# Side Chains at the Interface of a Minibinder and an Mce-Associated Membrane Protein

A tryptophan on a beta strand is the landmark of this binding site, offering a broad aromatic ring for a partner to rest against. The target is an Mce-associated membrane protein from Nocardiopsis, possibly a single domain of it, and the binder is a helical protein of 82 residues. All structures and outcomes below are computed predictions, and none has been measured.

Target sequence: MAVTGCATDVSDPVSEPTRTPPALAAPASPSPEELALDAYRGMWGVVVEGSHEGAVGHPDLEEYASGQALELTTAMLHGAVATGEPATDPEVVDSDLTGSPATVSVEDCVDDSTWVVEDENEGMEGGSRLVAATVVANDGEWRVDDLWLESYGSC

Starting binder sequence: MSEERIREFLRELARPVGEMEPRDPGDLEERARWEARVAEALDRLIERYPEATDEDIEQAIFSFRKQNPNAALAAARRLAAR

The tryptophan is target W148, and binder residues P22, P25, R31, W34 and N70 gather around it. The binder's third helix meets target loops at H78, D112 and W115, while its fourth reaches the target helix bearing E71 and L72. Each mutant is made from, and compared with, the best binder so far, called the parent sequence.

## 1. P to Y at position 25

Binder P25 lies in a loop and rests against target W148. The tyrosine variant's predicted grip on the target is looser than before, so proline stays. Y25 still touches W148, reaches target A132 and forms a hydrogen bond with target E107. These additions may fail to compensate for the loss of proline's rigidity in the loop.

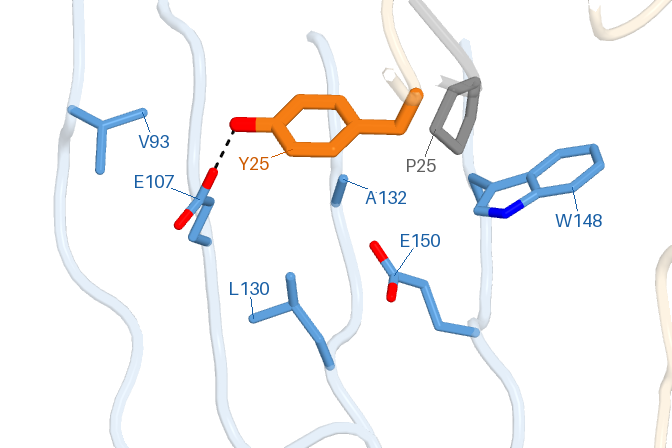
P to Y at position 25, with the old side chain gray, the new one orange, and target residues including E107, A132 and W148 blue. In every panel, a dashed line is a polar contact in that particular model; only those that persist from model to model count as bonds in the text.

## 2. R to V at position 31 and P to I at position 69

Binder R31, in helix 2, forms a salt bridge with target D146 and leans on W148. Binder P69, in helix 4, touches target L72 and L149. This mutant is expected to bind far less avidly than the parent sequence and is set aside. It cannot be placed reliably on the target, so its contacts are unknown. Losing the charge pair, reshaping the start of helix 4, or both could be responsible.

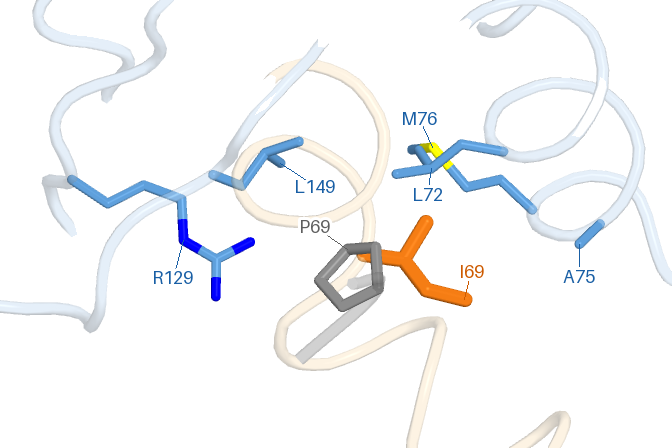
P to I at position 69, overlaid on the parent sequence's pose beside target L72, M76 and L149.

## 3. R to P at position 23

Binder R23 is a loop residue with no lasting contact with the target. Should the binder carry proline here, its affinity is predicted to rise, and the mutation enters the parent sequence. P23 takes over from binder P22 against target W148, and binder P25 gains a contact with target E150. Proline rings fit well against aromatic faces, and the added stiffness probably helps position the loop.

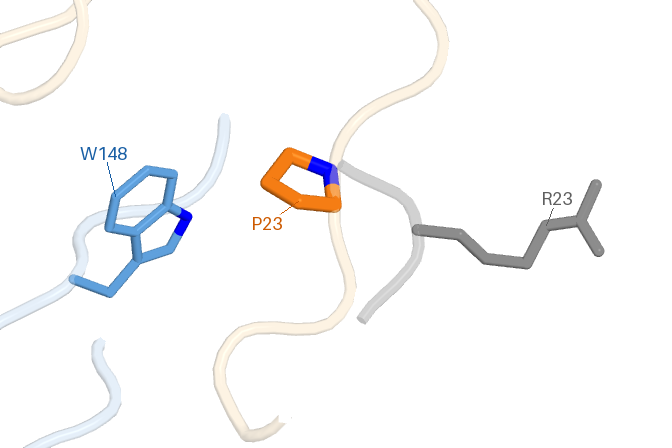
R to P at position 23, beside target W148.

## 4. R to E at position 7 and Q to R at position 67

Binder R7, in helix 1, only grazes target N121, while binder Q67, in helix 3, hydrogen bonds through its backbone to target R129. The variant's modelled grip is no tighter or looser than before, and neither mutation is kept. E7 settles against N121, and R67 retains the backbone bond, which plausibly depends little on the side chain.

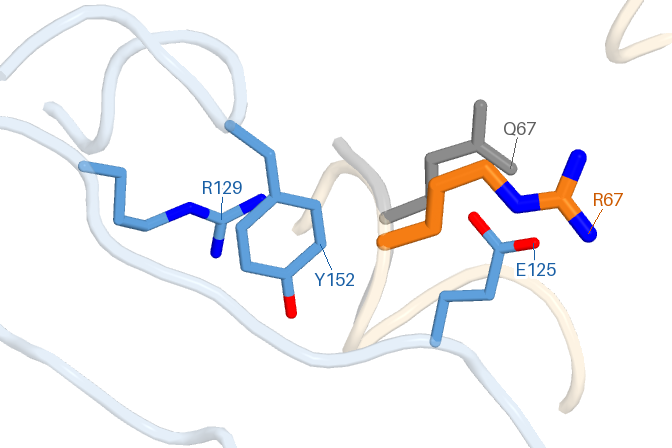
Q to R at position 67, with target E125, R129 and Y152.

## 5. F to R at position 62 and N to Y at position 68

In the parent sequence, F62 of helix 3 brushes target A75, and the loop residue N68 lightly touches target R129. The double mutant is predicted to bind more avidly and becomes the parent sequence.

R62 lies against target H78, whereas Y68 finds no consistent partner. Binder R65 gains packing and a hydrogen bond at target A75, and binder Q67 reaches target Y152. Binder P69 and N70 lose contacts with target L72 and L147, respectively. Helix 3 may be seated better, but neither mutation can be credited alone.

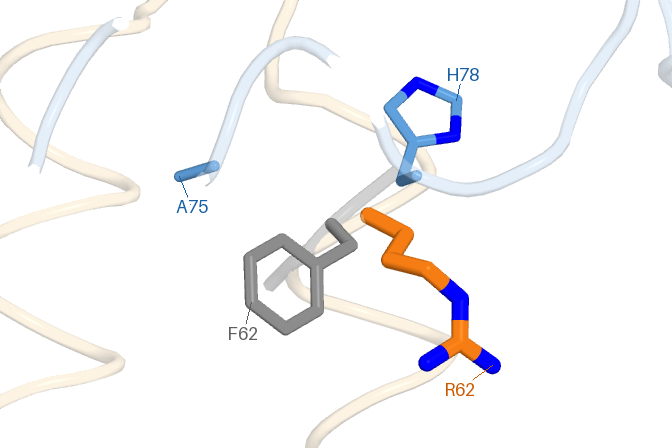
F to R at position 62, with target A75 and H78.

## 6. R to L at position 62

Binder R62 now rests on target H78. With leucine in its place, computed affinity holds steady, and arginine is retained. L62 touches the same histidine, suggesting that this contact relies on the hydrocarbon part of the side chain more than on charge.

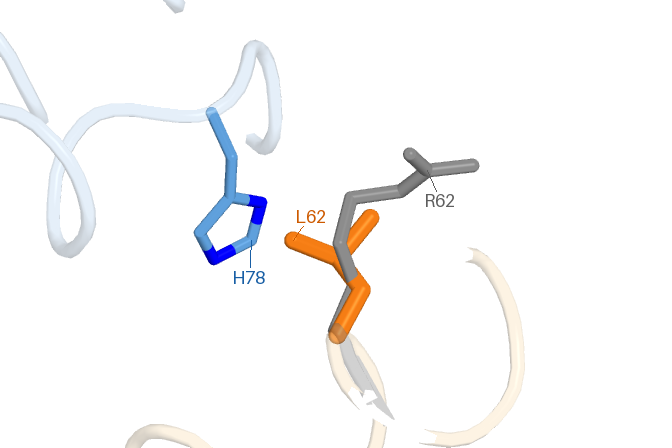
R to L at position 62, beside target H78.

## 7. P to M at position 69 and N to L at position 70

Binder P69 contacts target R129 and L149. Its neighbour N70 touches target W148 and hydrogen bonds to the backbone of L149. The variant's predicted grip is far looser than before, and both mutations are dropped.

M69 meets target M76 and L149, and L70 meets target W148 and L149, but the hydrogen bond is gone. Leucine may cover a polar backbone group that it cannot satisfy, although replacing the proline could also contribute.

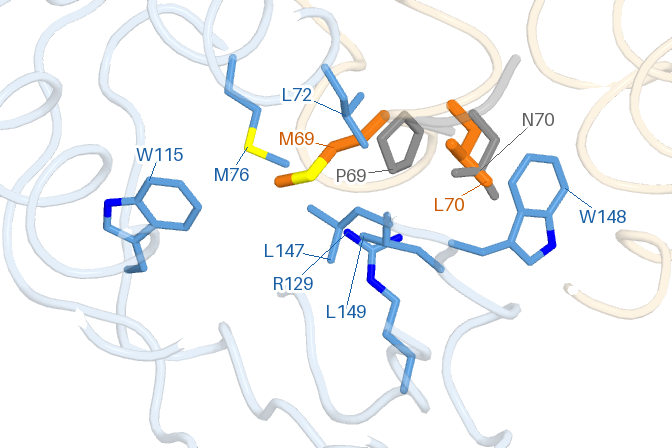
P to M at position 69 and N to L at position 70, with target M76, R129, W148 and L149.

## 8. R to A at position 77

Binder R77, in helix 4, forms a salt bridge with target E71. The alanine mutant is expected to bind much as the parent sequence does, and it is not adopted. A77 makes no stable contact with the target. The lost bridge is probably worth little, as is common when water competes for both charges.

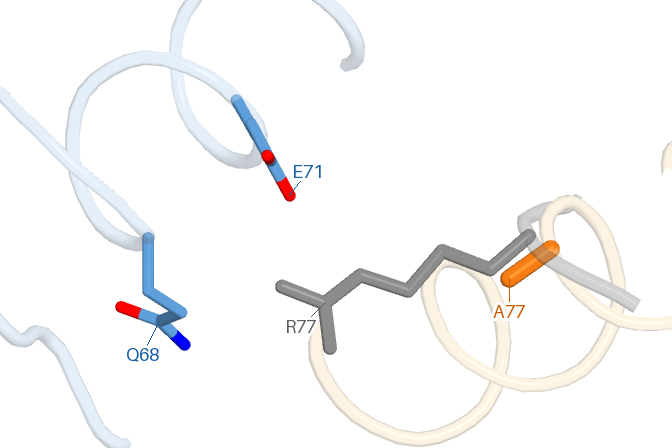
R to A at position 77, with target Q68 and E71.

## 9. R to Y at position 62

An aromatic ring replaces binder R62, the neighbour of target H78. Should the binder carry this tyrosine, its affinity is predicted to stay level, so R62 remains. Y62 also lies against H78. Since arginine, leucine and tyrosine fare alike, the position appears to accept quite different large side chains.

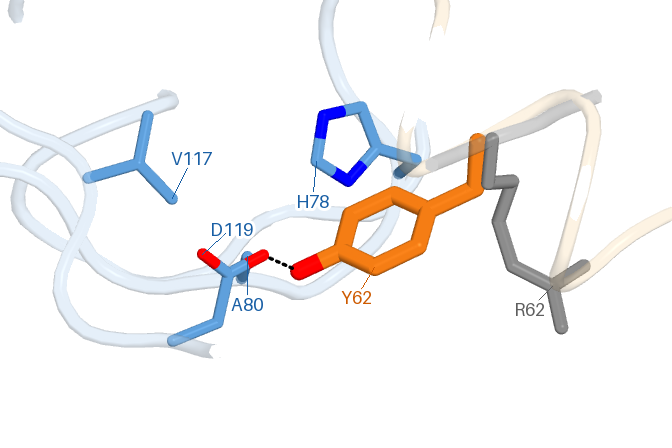
R to Y at position 62, with target H78, A80, V117 and D119.

## 10. Q to R at position 67

Binder Q67 now touches target M124 and Y152 as well as bonding through its backbone to target R129. The arginine variant's computed grip is about the same as before, and glutamine stays. R67 preserves these contacts, presumably because both side chains have a flexible hydrocarbon stem. The result agrees with mutant 4.

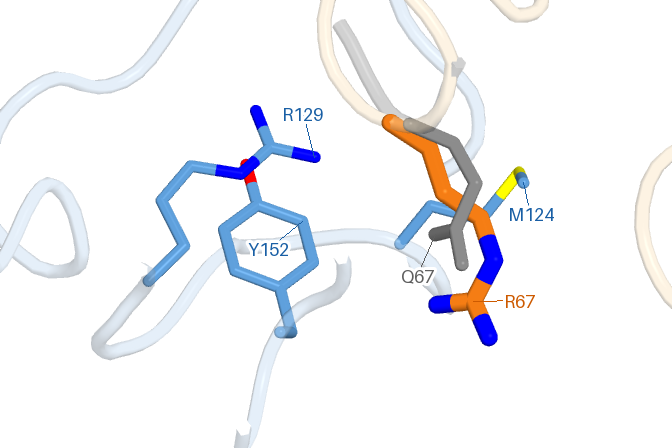
Q to R at position 67, with target M124, R129 and Y152.

## 11. R to N at position 31 and K to N at position 66

Binder R31 pairs with target D146 and touches W148. Binder K66, in helix 3, forms a salt bridge with target D112 and hydrogen bonds to the backbones of D112 and W115. The mutant is predicted to bind far less avidly than the parent sequence and is discarded.

N31 still touches W148, and N66 keeps a backbone bond to target R129, but the salt bridges and the lysine's side-chain hydrogen bonds vanish, and the binder shifts on the target. Asparagine is neutral and probably too short to substitute, though the share owed to each mutation is unresolved.

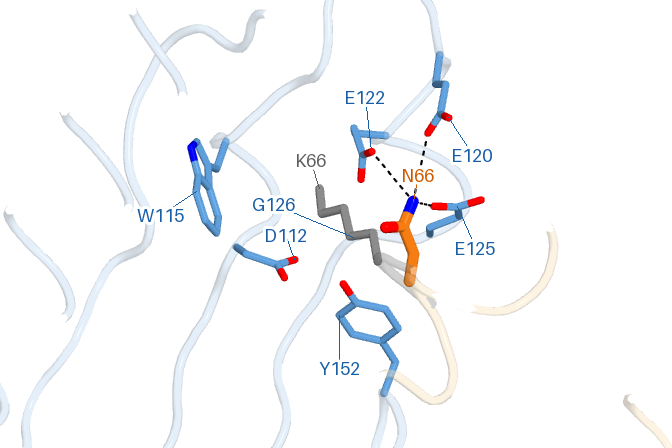
K to N at position 66, with target residues including D112, W115 and Y152.

## 12. K to F at position 66

Here binder K66 alone is replaced, removing the amino group that engages target D112 and W115. With phenylalanine, affinity is expected to fall, so lysine is kept. F66 nestles among target M76, H78, W115, V117 and M124 and retains the backbone bond to R129. This broad packing apparently cannot repay the loss of the lysine's polar interactions.

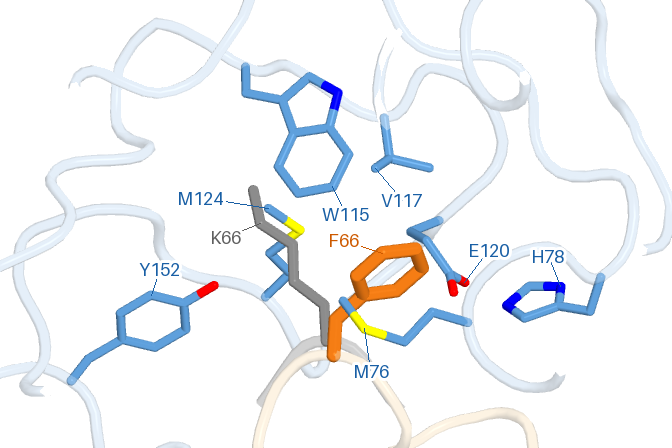
K to F at position 66, with target M76, H78, W115, V117 and M124.

## 13. I to R at position 6

Binder I6, in helix 1, has no persistent contact with the target. The arginine variant's predicted grip is essentially unchanged, and the parent sequence stands. R6 likewise finds no partner. A few contacts rearrange elsewhere, but the position seems too remote to matter much.

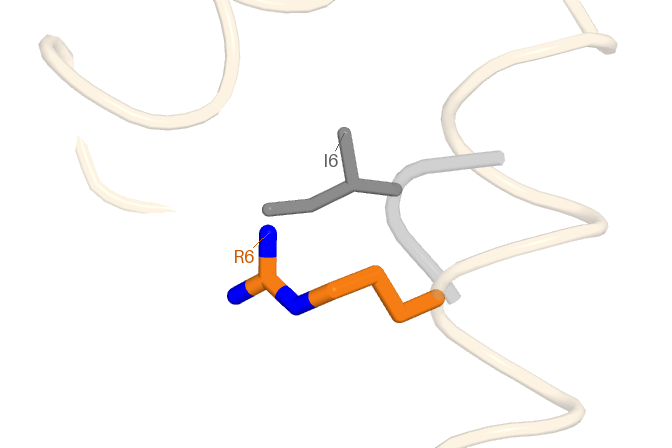
I to R at position 6, with no target residue near enough to be drawn.

## 14. K to L at position 66

An aliphatic side chain replaces binder K66, the partner of target D112 and W115. The leucine mutant is modelled to bind less avidly than the parent sequence and is not carried forward. L66 touches target M76, W115 and V117 but loses the salt bridge and the hydrogen bonds, including the backbone bond to R129. Together with the phenylalanine result, this suggests that the pocket favors a positive hydrogen bond donor despite its partly hydrophobic walls.

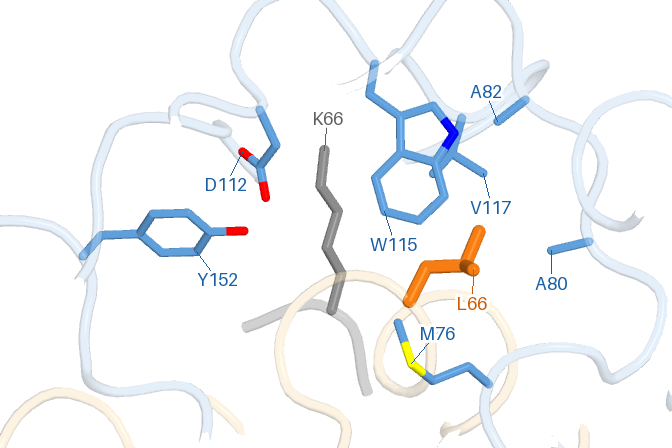
K to L at position 66, with target M76, D112, W115 and V117.

## 15. N to A at position 70

Binder N70 rests on target W148 and hydrogen bonds to the backbone of target L149. Should the binder carry alanine, its predicted affinity falls steeply, so asparagine stays. A70 still touches W148 but cannot make the bond, and binder P25 and P69 lose contact with target E150 and R129, respectively. The missing hydrogen bond is the likeliest cause, and it could also account for much of the loss in mutant 7.

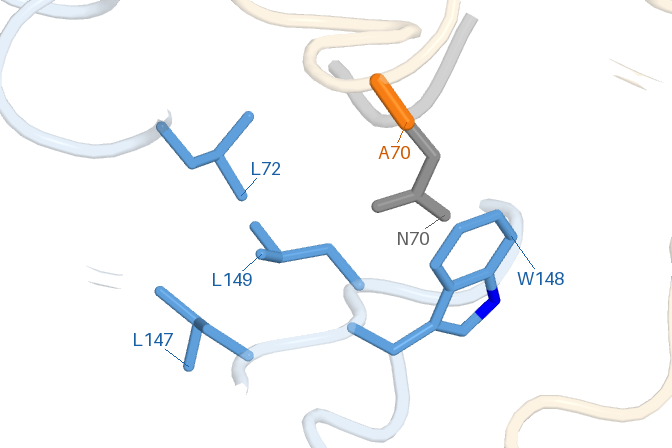
N to A at position 70, with target L72, L147, W148 and L149.

## 16. L to A at position 10

Binder L10, in helix 1, makes no sustained contact with the target. The alanine variant's computed grip is tighter than before, and it becomes the parent sequence. A10 does not engage the target either. Elsewhere, binder R65 trades packing on target A75 for M76 and gains a hydrogen bond to the backbone of target H78. The effect may be indirect, since contacts at position 10 do not explain it.

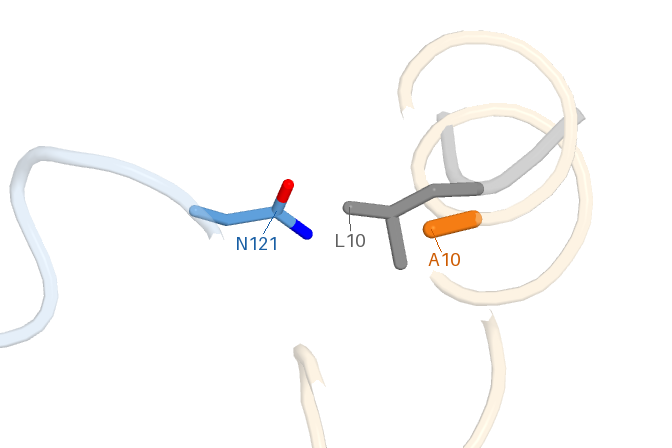
L to A at position 10, with target N121.

## What the target asks of a binder

The best design overall is mutant 16, which is predicted to bind far better than the starting binder and has a confidently modelled interface. It carries L to A at position 10, R to P at position 23, F to R at position 62 and N to Y at position 68.

Final binder sequence: MSEERIREFARELARPVGEMEPPDPGDLEERARWEARVAEALDRLIERYPEATDEDIEQAIRSFRKQYPNAALAAARRLAAR

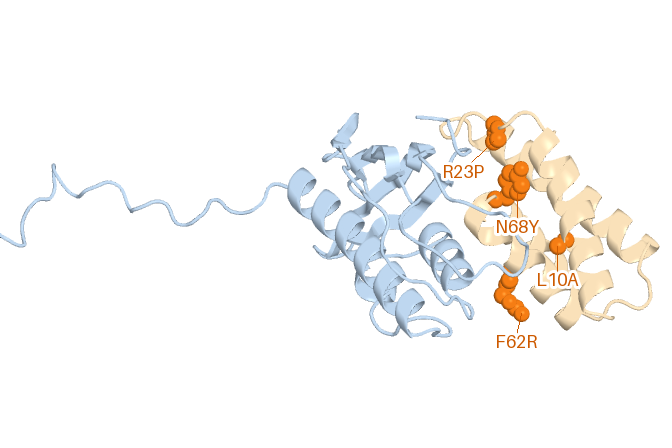
The final complex, with the target pale blue, the binder pale orange, and side chains that differ from the start as orange spheres.

The predictions favor precise polar anchors. Binder position 70 calls for asparagine, which bonds to the strand backbone at target L149, and position 66 calls for lysine, which reaches target D112 and the backbone of W115. Around target W148, they favor prolines at binder positions 23 and 25. Binder R31, paired with target D146, and binder P69 are prudent to keep, although each was changed only alongside another mutation. Binder W34, R65 and L73 also line the interface but remain untested.

There is more freedom at binder position 62, where arginine, leucine and tyrosine all serve, and the substitutions tried at positions 6, 67 and 77 make little difference. Alanine is preferred to leucine at position 10 for unclear reasons, and Y68 is supported only as part of a double mutation. Above all, the predictions argue against exchanging the polar anchors for nonpolar side chains, or P25 for a bulky tyrosine, even when the replacement touches more of the target.